# Substitutions in a nanobody modelled against an archaeal DUF2087 protein

The target was a DUF2087 domain-containing protein from Archaea.

Target sequence: MSRLKGLWTILGDIDDPGEREELALVATAIQVHFPDGAVRERSVVEFMAIRFRWPASRTRRRLDALVSLGVLRCTRDLADNWTKVFQVVDRPHVPAAAAVELGA

Starting nanobody, numbered sequentially rather than by an antibody scheme: EVQLLESGGGEVQPGGSLRLSCAASGFTVSDYLMSWYRQAPGKQREWVSVILSDGEIFYAESVKGRFTISRDNAKNTLYLQMSSLRAEDTAVYYCAKIDTDNEDEDLDYWGQGTLVTVKP

Every structure and outcome described here was predicted, and none rests on a binding measurement.

## Step 1: S35R

With S35R in CDR1, the nanobody was expected to be a far weaker binder than the starting design, which remained the reference. Its small S35 had rested against I50 in a target helix, whereas the arginine variant could not be placed on the target with confidence. A long, charged side chain was probably hard to accommodate beside that hydrophobic residue.

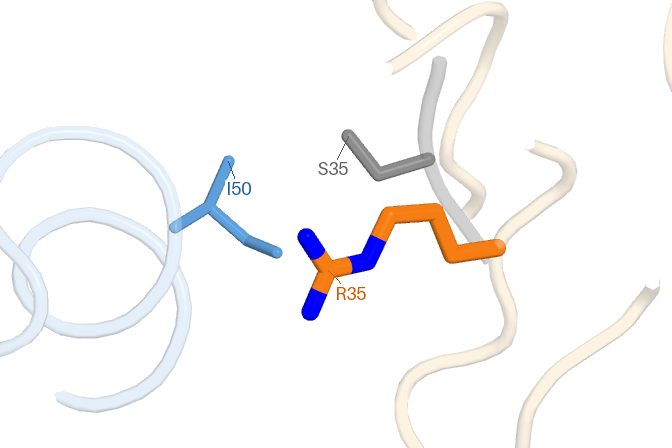
S35R is shown beside target I50, with the old side chain in gray, the new one in orange and the target residue in blue. Each close-up shows one of several predicted models, with close polar atoms joined by dashes; the description keeps to bonds found in a majority of the models.

## Step 2: D108K

The CDR3 substitution D108K gave a much weaker predicted binder and was dropped. Binder D108 had formed a salt bridge with target R53, and no reliable complex emerged once its charge was reversed. Lysine presumably turned an attraction into a repulsion, in a region where the binder's own R45 already lay close to the same target arginine.

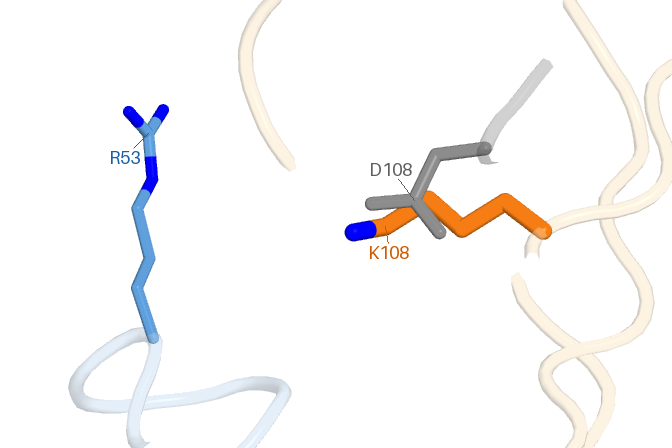
D108K is shown with target R53.

## Step 3: L52H

L52H, in CDR2, was expected to make a far weaker binder, so the reference kept its leucine. That side chain had nestled against target F34, S43 and E46. The histidine variant had no dependable binding geometry, but a plausible explanation is that a flat, polar ring could not replace a branched hydrocarbon in this space.

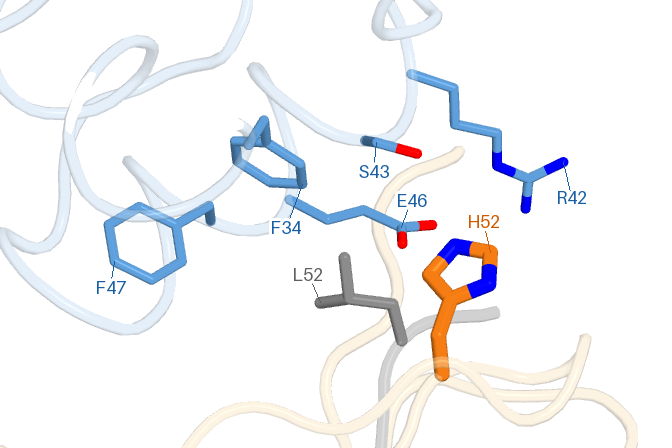
The L52H variant is laid onto the earlier design's pose, with target F34, R42, S43, E46 and F47.

## Step 4: E56V

A weaker binder was predicted for E56V in CDR2, and the reference stood. Binder E56 had only grazed target F34 and S43, yet with valine the placement of the nanobody became uncertain. Such marginal contacts did not explain the loss.

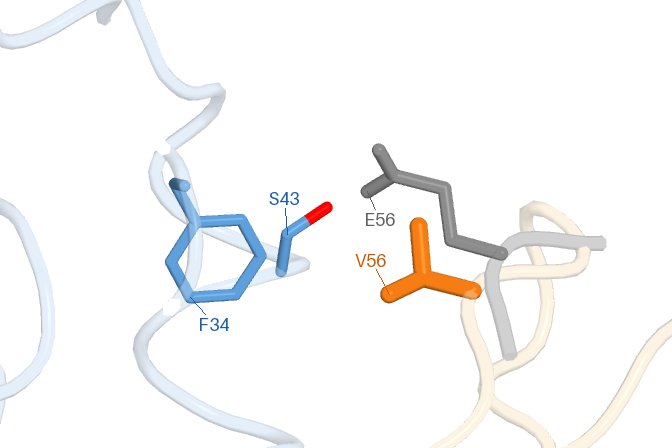
E56V is shown near target F34 and S43.

## Step 5: S53Q

The CDR2 variant S53Q was expected to be a much weaker binder and was set aside. Binder S53 had hydrogen-bonded to target R42 and E46 through its hydroxyl, and to E46 through its backbone as well. Glutamine yielded no trustworthy arrangement of the complex. Although it can also form hydrogen bonds, it was probably too long for a site where the binder's main chain approached the target so closely.

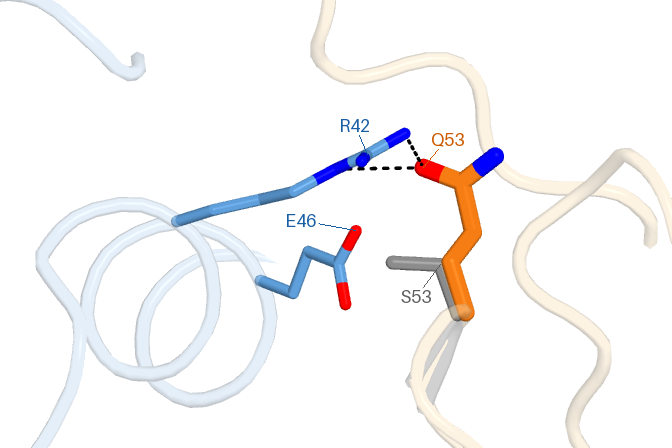
S53Q is shown with target R42 and E46.

## Step 6: E103D

E103D, in CDR3, produced a stronger predicted binder and became the reference. The glutamate had lain against target P55 and hydrogen-bonded to S57. Aspartate preserved those interactions, added packing against target A56, and accepted hydrogen bonds from the backbone of A56 and S57.

These target residues sat where a loop gave way to a helix. Backbone NH groups at the start of a helix often lack partners and welcome a carboxylate, and in this design the shorter side chain seemed to position one well.

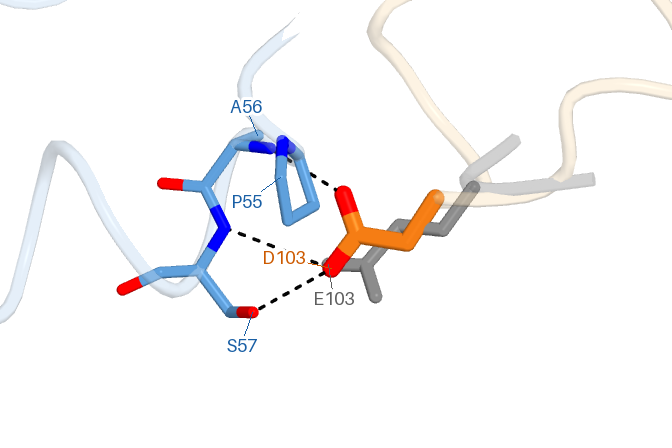
E103D is shown with target P55, A56 and S57.

## Step 7: D101N

Adding D101N to CDR3 was expected to give a weaker binder than the new reference, so it was not retained. Binder D101 had been at the edge of contact with target R42, while asparagine found no consistent partner. The two side chains are nearly the same size, which suggests that the lost charge mattered: opposite charges can attract without close packing.

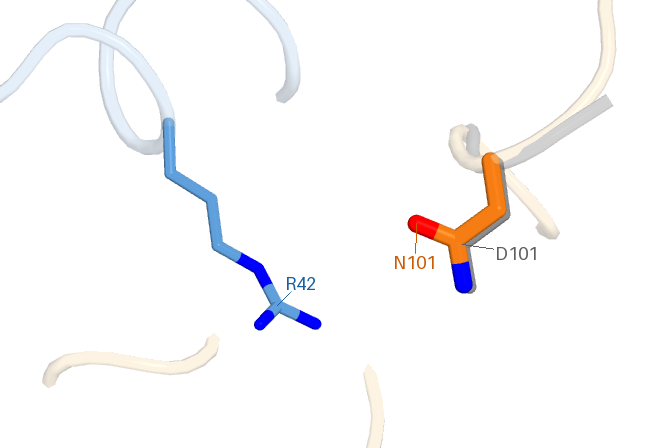
D101N is shown near target R42.

## Step 8: E56V

E56V, this time made in the reference carrying E103D, was predicted to be a far weaker binder and was discarded. The binder's glutamate had merely brushed target F34, and the valine variant again lacked a reliable docked position. The contacts offered little explanation, though a change in CDR2 shape or charge may have contributed.

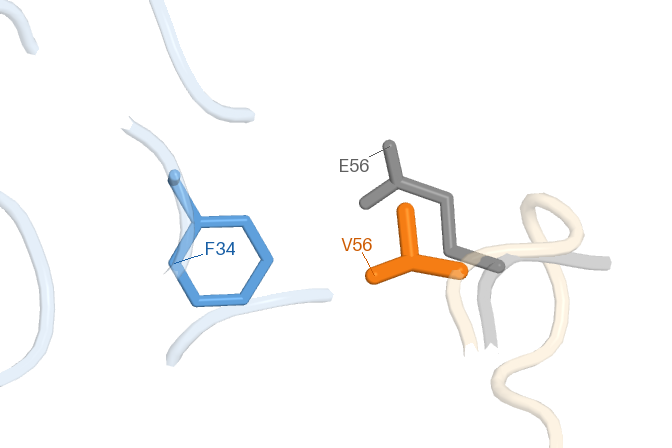
E56V is shown beside target F34.

## Step 9: L33F

With L33F in CDR1, a much weaker binder was expected, and the reference was unchanged. Binder L33 had leaned on target E46 and I50, a turn apart on the same helix face. The phenylalanine variant could not be confidently positioned. Because the side chain remained hydrophobic, the likelier problem was the size and shape of its rigid ring.

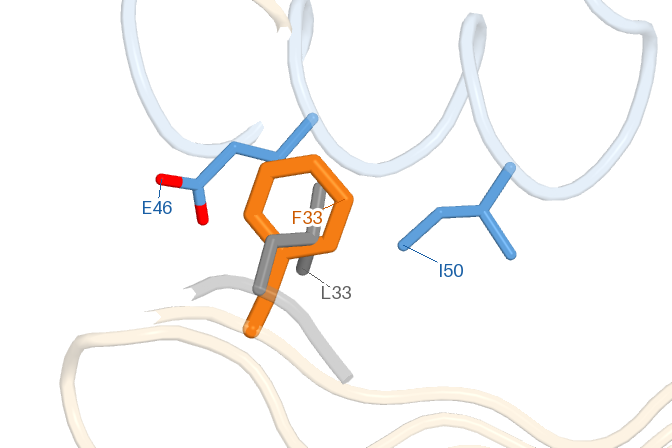
L33F is shown with target E46 and I50.

## Step 10: T100I

The CDR3 substitution T100I made a weaker predicted binder and was not carried forward. In the reference, threonine had touched target E46, while isoleucine spread across R42, V45 and E46. The wider contact did not account for the result. One possibility is that covering charged target residues with a nonpolar group cost more than the extra packing returned.

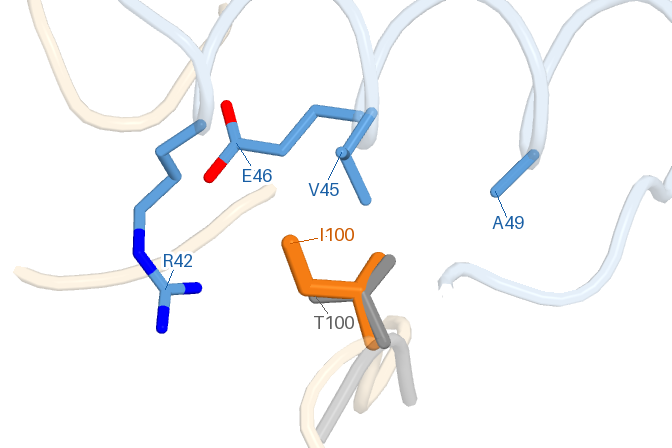
T100I is shown with target R42, V45, E46 and A49.

## Step 11: L33N

L33N was expected to be a far weaker binder, so leucine stayed in CDR1. Where binder L33 had fitted against target E46 and I50, asparagine left no credible model of the complex. Taken with L33F, this suggested that the position needed both the nonpolar surface and the shape of leucine, since neither a polar amide nor a larger ring could stand in.

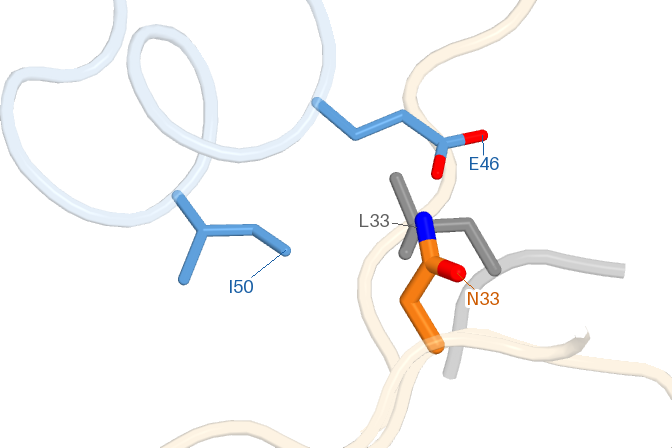
L33N is shown with target E46 and I50.

## Step 12: D54E

A stronger binder was expected from D54E in CDR2, and it joined E103D in the reference. Binder D54 had hydrogen-bonded to target S43. The longer glutamate instead lay against target R40, although it also came near the like-charged target D80.

Other contacts shifted too. Binder E56 took up a hydrogen bond to target S43, and binder T100 gained contact with target A49. Meanwhile, binder S35 lost its packing against target I50, binder Y37 lost its hydrogen bond to that residue's backbone, and binder W47 parted from target R51. Reaching the positively charged R40 may have helped, but the benefit could not be assigned to any single part of this rearrangement.

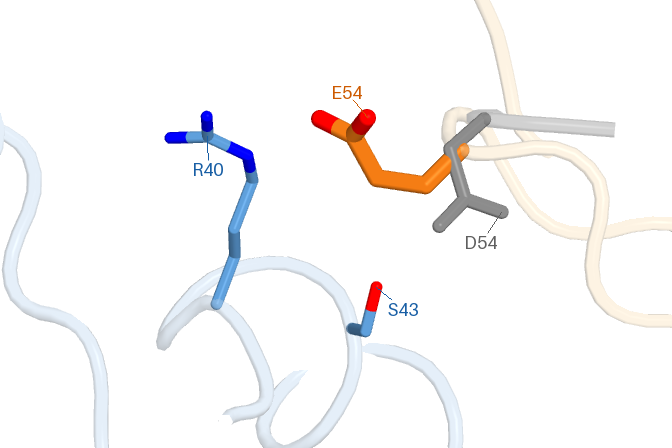
D54E is shown with target R40 and S43.

## Step 13: D31Y

The CDR1 variant D31Y was expected to bind about as well as the reference, which kept its aspartate. With either residue, binder position 31 hydrogen-bonded to target R42 through its backbone. That reliance on the main chain probably explained why a large change in size and charge mattered so little.

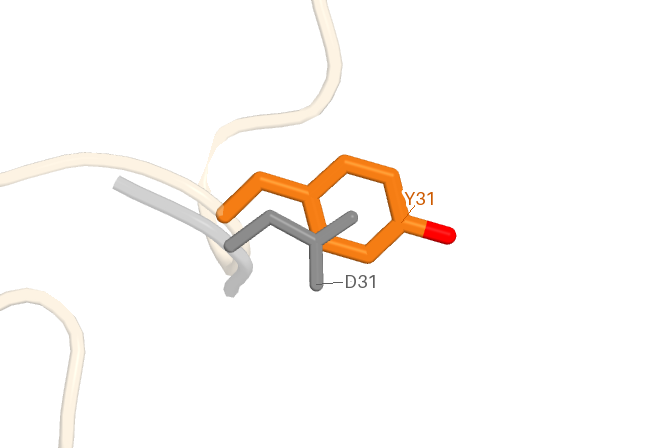
D31Y is shown with no target residue close enough to be drawn.

## Step 14: D106I

D106I, in CDR3, gave a stronger predicted binder, and the reference became D54E + E103D + D106I. The aspartate had made no lasting contact with the target, whereas isoleucine settled against target A49, R53 and W54. A methyl group, the hydrocarbon stretch of an arginine and an indole ring together offer a nonpolar surface, and covering it was the likely source of the gain.

The rest of the loop adjusted. Binder T100 left target E46 and A49. Binder D103 gave up its side-chain hydrogen bond to the backbone of target A56, but its own backbone now bonded to the backbone of A56 and S57 and to the S57 side chain.

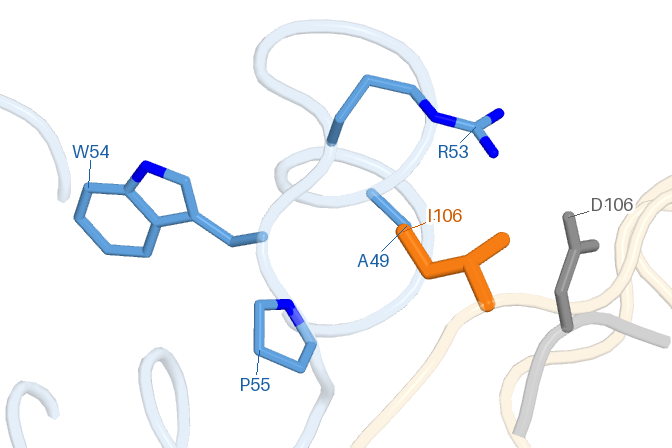
D106I is shown with the old binder laid onto the new pose, beside target A49, R53, W54 and P55.

## Step 15: D103E

With D103E, which restored the starting residue, the nanobody was expected to be neither a clearly stronger nor a clearly weaker binder, and the reference kept D103. Both acids made the same main-chain hydrogen bonds to target A56 and S57, and both formed a salt bridge with target R60. Glutamate added a bond to the S57 backbone, and binder D104 also gained one to S57, with no evident net benefit.

The contrast with step 6 suggested that context mattered. Once the loop held this site through its backbone, the length of the acidic side chain apparently counted for less.

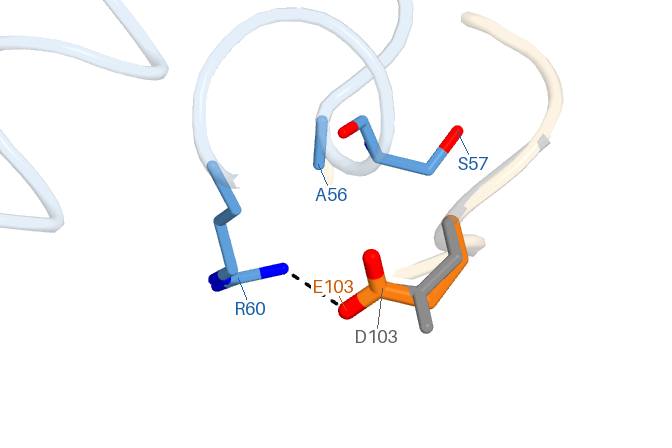
D103E is shown with target A56, S57 and R60.

## Step 16: F58H

F58H, in CDR2, was expected to make a weaker binder and was not adopted. Binder F58 had sat among the rings of target H33, F34 and F47. Histidine stayed against H33 and F47 but lost F34, so the smaller, more polar ring probably covered this aromatic patch less well.

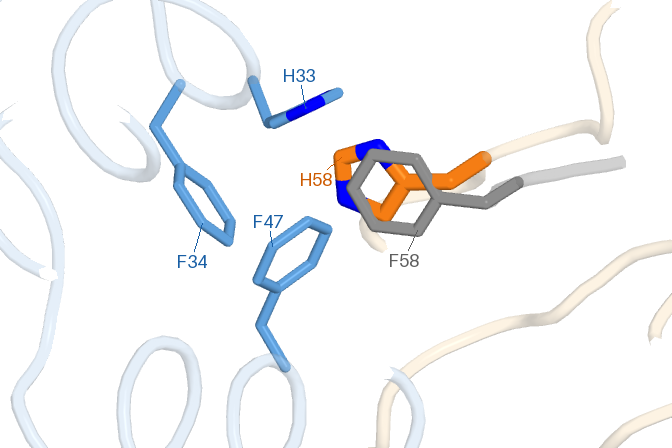
F58H is shown with target H33, F34 and F47.

## The resulting design

The best design of the series carried D54E + E103D + D106I. It was expected to be a far stronger binder than the starting nanobody, and its interface was modelled with confidence.

Final sequence: EVQLLESGGGEVQPGGSLRLSCAASGFTVSDYLMSWYRQAPGKQREWVSVILSEGEIFYAESVKGRFTISRDNAKNTLYLQMSSLRAEDTAVYYCAKIDTDNDDEILDYWGQGTLVTVKP

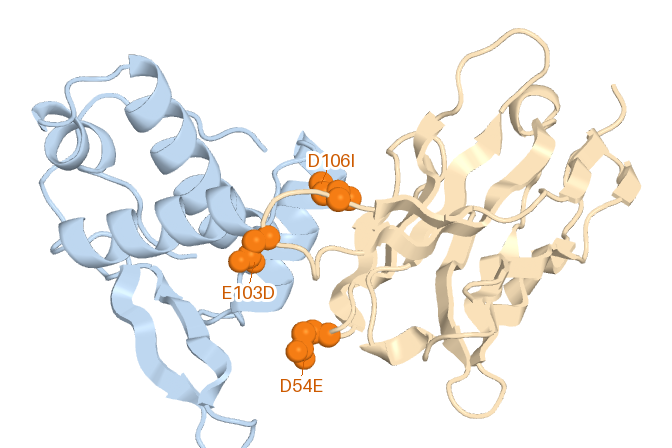
The whole final complex is shown with the target in pale blue, the binder in pale orange and the side chains of D54E + E103D + D106I as orange spheres.

## What this target wants from a binder

The predictions favored well-fitted hydrophobic side chains along the target helix bearing E46 and I50 and on the patches beside it. Binder L33 and W47 covered target I50, binder L52 lay against target F34, S43 and E46, and binder F58 met the target's aromatic patch. Isoleucine at binder position 106 extended this coverage to target A49, R53 and W54.

Around that packing, the predictions favored acidic residues facing the target's arginines. In the final model, binder E54, D101, D103 and D108 formed salt bridges with target R40, R42, R60 and R53, respectively. Glutamate was preferred at binder position 54, while either acid served at 103 in the final setting. Small, polar S53 on the binder suited the close approach to target R42 and E46, and binder E56 supplied a hydrogen bond to target S43. Binder position 31, which worked through its backbone, tolerated tyrosine.

The predictions argued against added bulk at binder positions 33, 35 and 53, polar replacements at 33, 52 and 58, and removing or reversing the negative charge at 56, 101 and 108. Extra hydrophobic surface was favored only in a suitable place: isoleucine improved predicted binding at position 106, against a largely nonpolar surface, and weakened it at position 100, where it lay across charged target residues.